The target is the DUF6869 domain-containing protein from Maritimibacter.

Target sequence: MTAIDRHFIADALGVTDDSLPEGDLPLDRFGARYLDFLRATYETEAFDAHPDYWTDLLLEALIQRKPGLAFDAICAVLAACDDPEDLEIVAAGPLQELMDSHGTDLLTEIDGRANRAPRFRLALSMLWAEGGGPAMLKARIRAVAAEPEAVDNDDLPPAVGLT

Starting nanobody, numbered sequentially along the chain: QVQLQESGGGLVQAGGSLRLSCAASGRLFRIYRIGWFRQAPGTEREFVAAITWRTGGTYYADSVKGRFTISIDKAKNTVYLQMNSLKPEDTAVYYCAAFLGANPYSDRTYWGQGTQVTVSS

All structures and effects on binding described here are computer predictions, not laboratory measurements.

## Trial 1

What does T52H do in CDR2? It is predicted to improve binding and becomes the current lead. Threonine makes no steady contact, whereas histidine rests against target E97, so its longer reach probably helps.

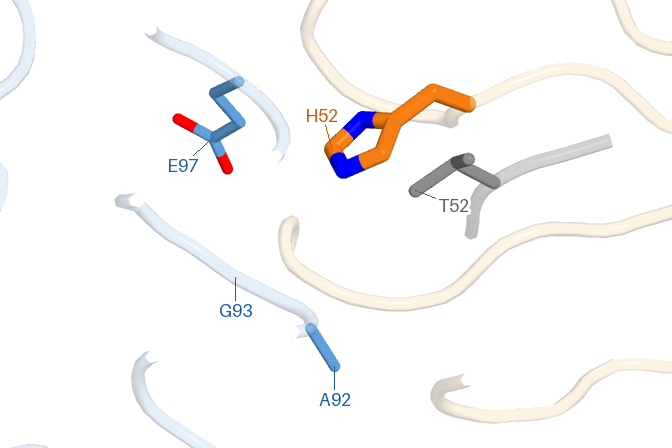
T52H near target A92, G93 and E97, with the old side chain gray, the new one orange and target residues blue. Only one of the repeated predictions is pictured each time, with dashes for its possible hydrogen bonds; only those that persist from model to model count as bonds in the text.

## Trial 2

How does I31L+T55S fare? The pair comes out ahead in the prediction and is kept. In CDR1, leucine touches target L38, Y42 and G93, just as isoleucine does. In CDR2, S55 retains the contact with target E97 and adds a hydrogen bond to D100. That bond may help, but neither mutation is tested alone.

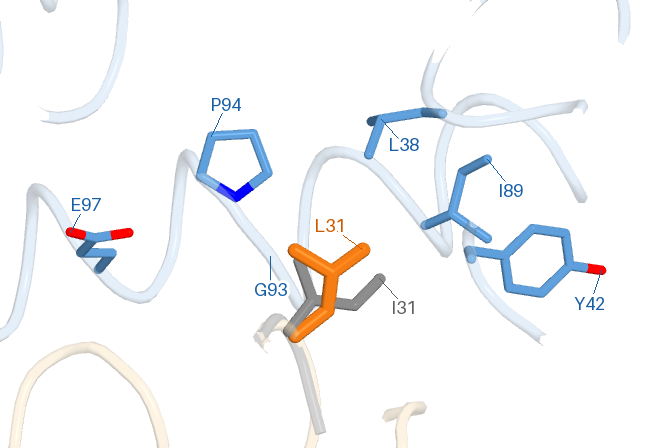
I31L among target L38, Y42, I89 and G93.

## Trial 3

What follows from L28N in CDR1? The calculation favors it, making it the current lead. Leucine has no steady partner, while N28 lies against target T44 and F47 and forms a backbone-to-backbone hydrogen bond with E43. A small polar residue seems to suit this target loop.

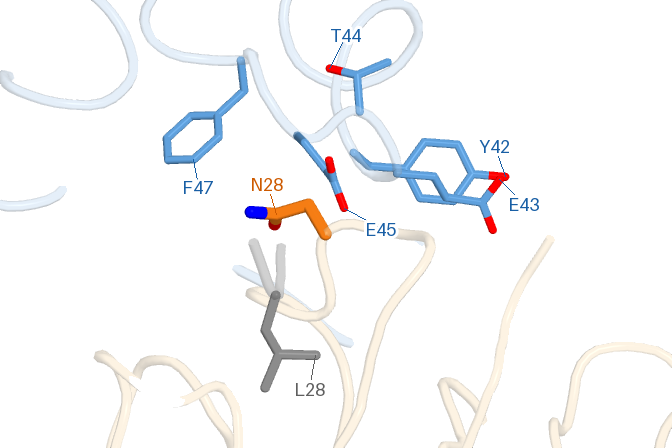
L28N beside target E43, T44 and F47.

## Trial 4

Does R30L in CDR1 make a difference? Predicted binding is about the same, so the current lead stays. Leucine loses arginine's hydrogen bonds to target T41 but still touches target F47. Binder N28 picks up a bond to the T41 backbone, which may compensate.

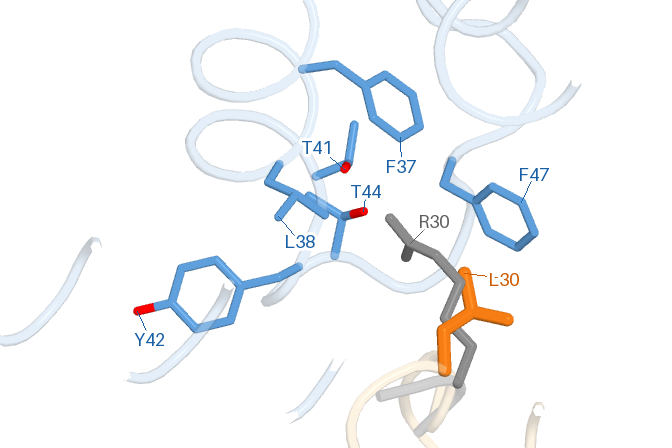
R30L near target T41 and F47.

## Trial 5

What about R27K, also in CDR1? It comes out level in the prediction and is not kept. Lysine preserves the salt bridge to target E43, and its backbone bonds to E45. Either positive side chain appears to serve beside this acidic loop.

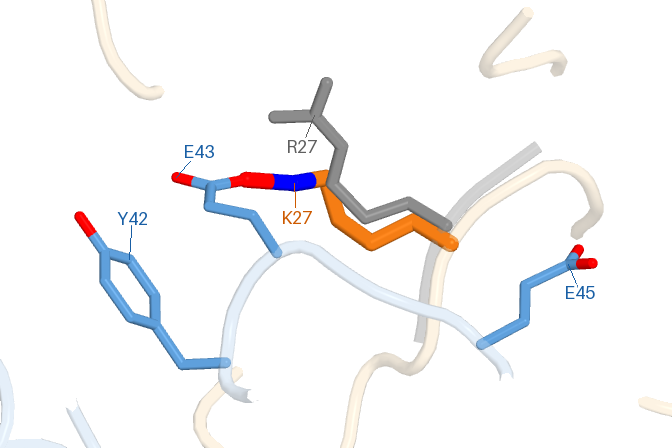
R27K with target Y42, E43 and E45.

## Trial 6

How does the complex respond to Y32S? This CDR1 mutation is predicted to destabilize it and is dropped. Tyrosine hydrogen-bonds to target E43, while serine, probably too short to reach, has no steady contact. Binder R27 also loses its salt bridge to E43.

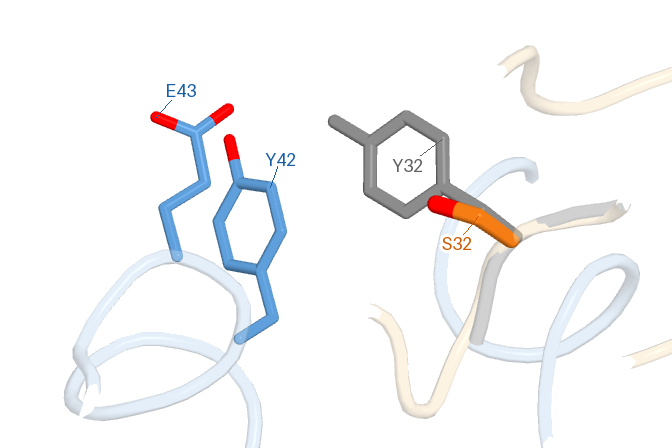
Y32S near target Y42 and E43.

## Trial 7

What happens with G57N in CDR2? The calculation shows no clear preference, and glycine stays. Asparagine turns a glancing contact with target D100 into a closer one with a hydrogen bond. Binder R30 meanwhile trades its bonds to target T41 for a salt bridge to D56, so gains and losses may cancel.

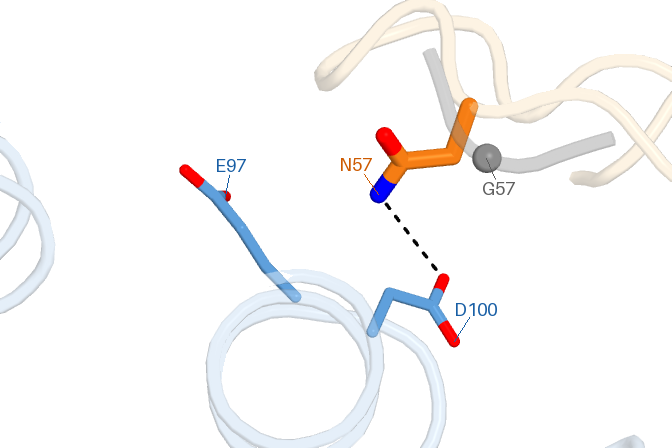
G57N beside target E97 and D100.

## Trial 8

Where does S55R+G57E+Y59F+R108F land? It falls far behind in the prediction and is discarded. No reliable bound structure emerges, so only the old contacts offer clues. The mutations remove the hydroxyls through which S55 and Y59 bond to target D100, put a negative charge near that aspartate, and eliminate the salt bridge from CDR3's R108 to target E88. No single one can be blamed.

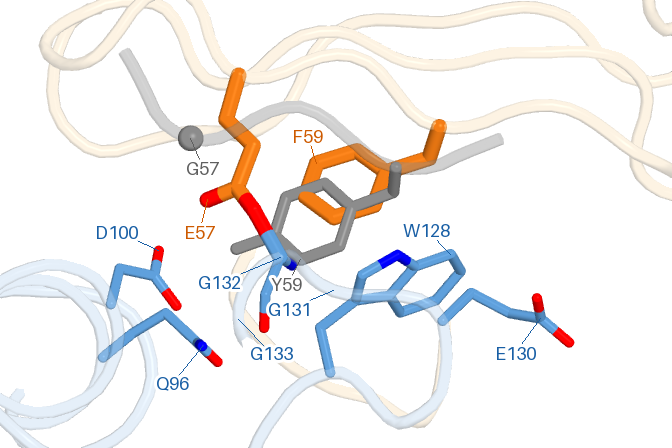
Y59F and G57E near target Q96, D100 and W128.

## Trial 9

What comes of L31Y? Predicted binding hardly moves, and leucine remains. Tyrosine keeps the contacts with target L38, Y42 and G93 and adds I89 and P94, but neighboring CDR1 residues lose bonds to E43. The site apparently accommodates a ring without rewarding it.

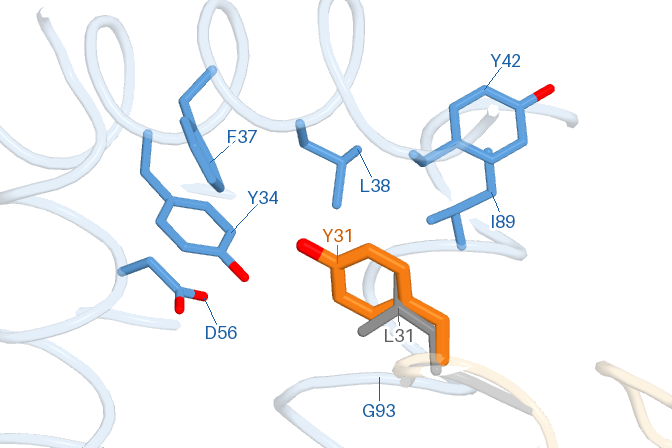
L31Y among target L38, Y42, I89 and G93.

## Trial 10

What is the effect of Y59A in CDR2? It is predicted to impair binding and is set aside. Alanine still touches target W128 but cannot reproduce tyrosine's hydrogen bonds to Q96 and D100, a likely reason for the decline.

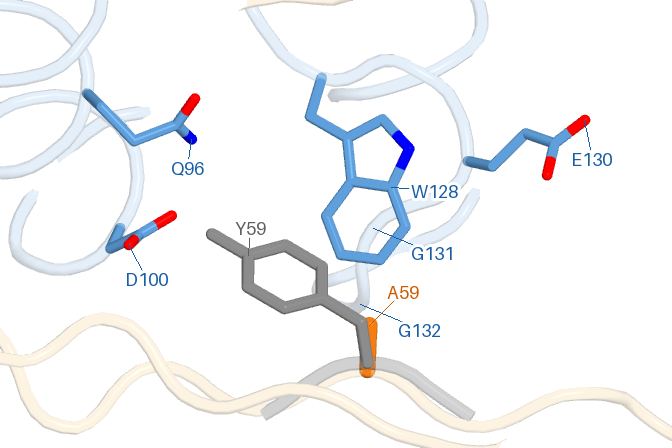
Y59A near target Q96, D100 and W128.

## Trial 11

How does G57Y compare? It is predicted to stabilize the complex and becomes the current lead. Where glycine only grazes target D100, tyrosine lies against it and hydrogen-bonds to the G133 backbone. Since asparagine brings no gain here, the ring's broader surface may be what counts.

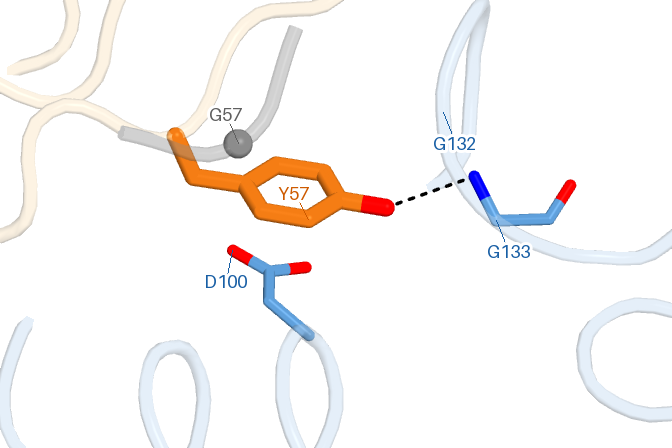
G57Y with target D100, G132 and G133.

## Trial 12

What does R30L+L31S+R33K+S55G bring? The set is favored by the calculation, and all four mutations are carried forward. L30 gives up a salt bridge to target D56 and nestles against target F37 and F47, aromatic partners suited to leucine. S31 leaves target L38 and Y42, hydrogen-bonds to the I89 backbone and touches A92. K33 rests on target W128 as arginine does, while G55 retains only a faint contact with E97. R30L alone is neutral in trial 4, and the gain cannot be assigned to one mutation.

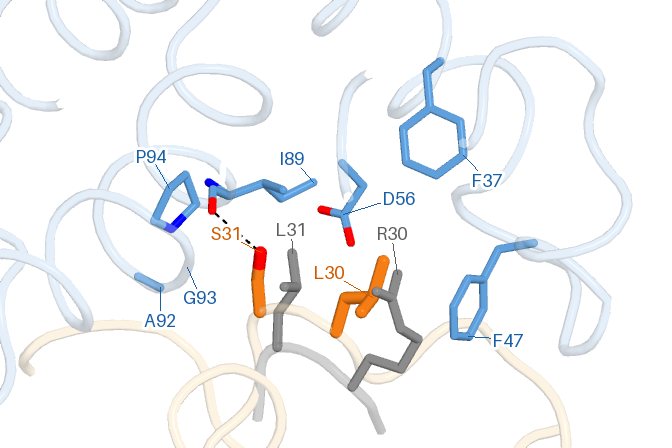
L31S and R30L near target F37, F47, I89 and A92.

## Trial 13

Does Y57F change anything? The prediction is essentially unchanged, so tyrosine stays. Phenylalanine loses the bond to target G133 but lies against D100 and G132. This suggests that the ring matters more than its hydroxyl.

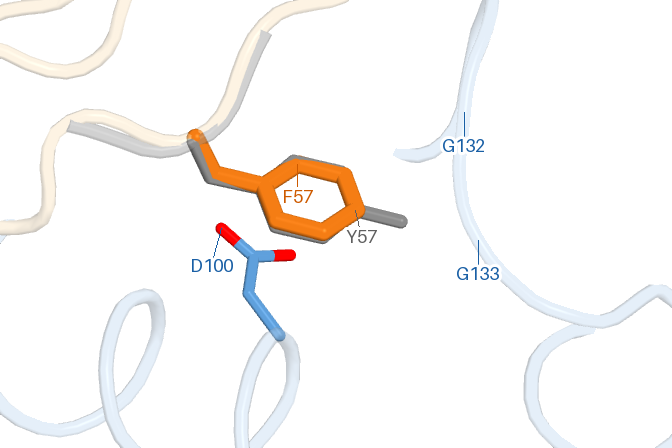
Y57F beside target D100, G132 and G133.

## Trial 14

How is Y59I received? The calculation strongly disfavors it, and it is dropped. Isoleucine touches target W128, G131 and G132 but loses both the hydrogen bond and the packing with D100. Binder H52 also loses its bond to the target A92 backbone. As with alanine, a nonpolar contact with W128 seems insufficient.

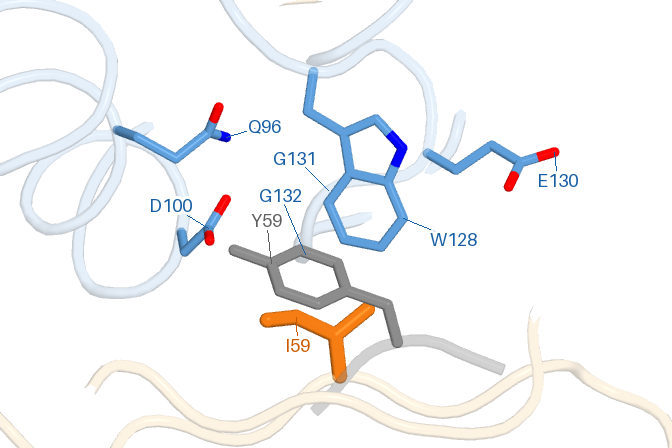
Y59I near target D100, W128, G131 and G132.

## Trial 15

What results from N28L? Restoring leucine comes out behind in the prediction, so asparagine stays. Leucine touches target E45 and F47, but N28's hydrogen bonds to T41 and T44 disappear, as do bonds from binder G26 and R27. In line with trial 3, asparagine appears to hold CDR1 against this loop.

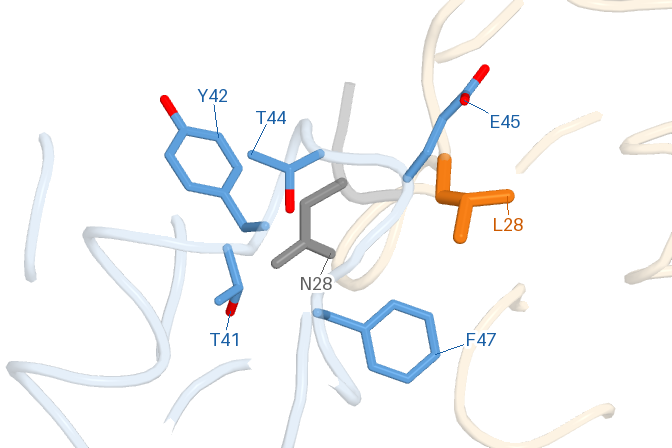
N28L beside target T41, T44, E45 and F47.

## Trial 16

How does H52N+R54N+Y59L+R108Y turn out? It is predicted to impair binding severely and is not kept. The model finds no convincing bound arrangement, so the new contacts are unknown. The mutations replace H52, which bonds to the target A92 backbone, and Y59, which bonds to D100. They also remove the charges behind R54's salt bridges to target D56 and E97 and R108's to E88. Their separate costs cannot be resolved.

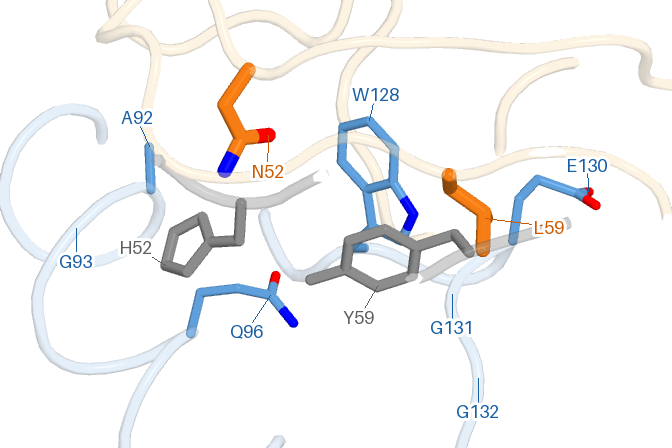
Y59L and H52N near target A92, Q96 and W128.

## The resulting design

Which design is best overall? The one from trial 12 is far ahead of the start in the prediction and has a confidently modelled interface. Relative to the start, it carries L28N+R30L+I31S+R33K+T52H+T55G+G57Y.

Final sequence: QVQLQESGGGLVQAGGSLRLSCAASGRNFLSYKIGWFRQAPGTEREFVAAIHWRGGYTYYADSVKGRFTISIDKAKNTVYLQMNSLKPEDTAVYYCAAFLGANPYSDRTYWGQGTQVTVSS

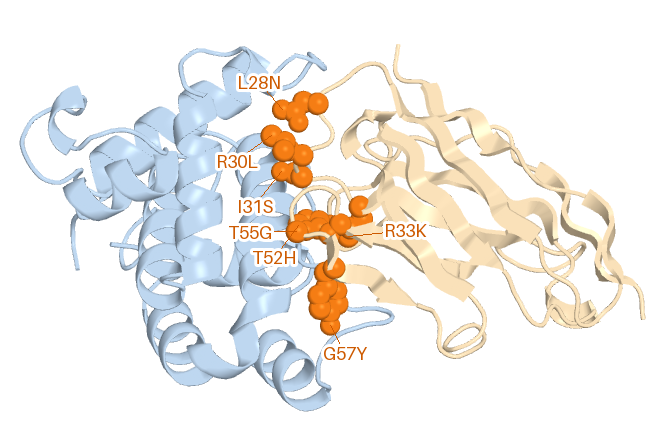
The final complex, with the target pale blue, the binder pale orange and side chains that differ from the start as orange spheres.

## What the target wants

What do the predictions favor? In CDR1, they favor asparagine at 28, hydrogen-bonding to the target's T41–T44 stretch, and tyrosine over serine at 32. Position 27 accepts arginine or lysine, 30 accepts arginine or leucine, and extra bulk at 31 brings no gain.

In CDR2, they favor histidine at 52 against target E97, an aromatic ring at 57 against D100, and tyrosine at 59, spanning D100 and W128. Binder K33, F47, F99 and P104 also surround target W128, though their individual importance is untested. R54 and R108 supply positive charges to acidic target residues and seem worth keeping, although they are only ever replaced alongside other mutations.

The predictions argue against leucine at 28, aliphatic replacements for Y59, and stripping several hydrogen bonds and salt bridges at once.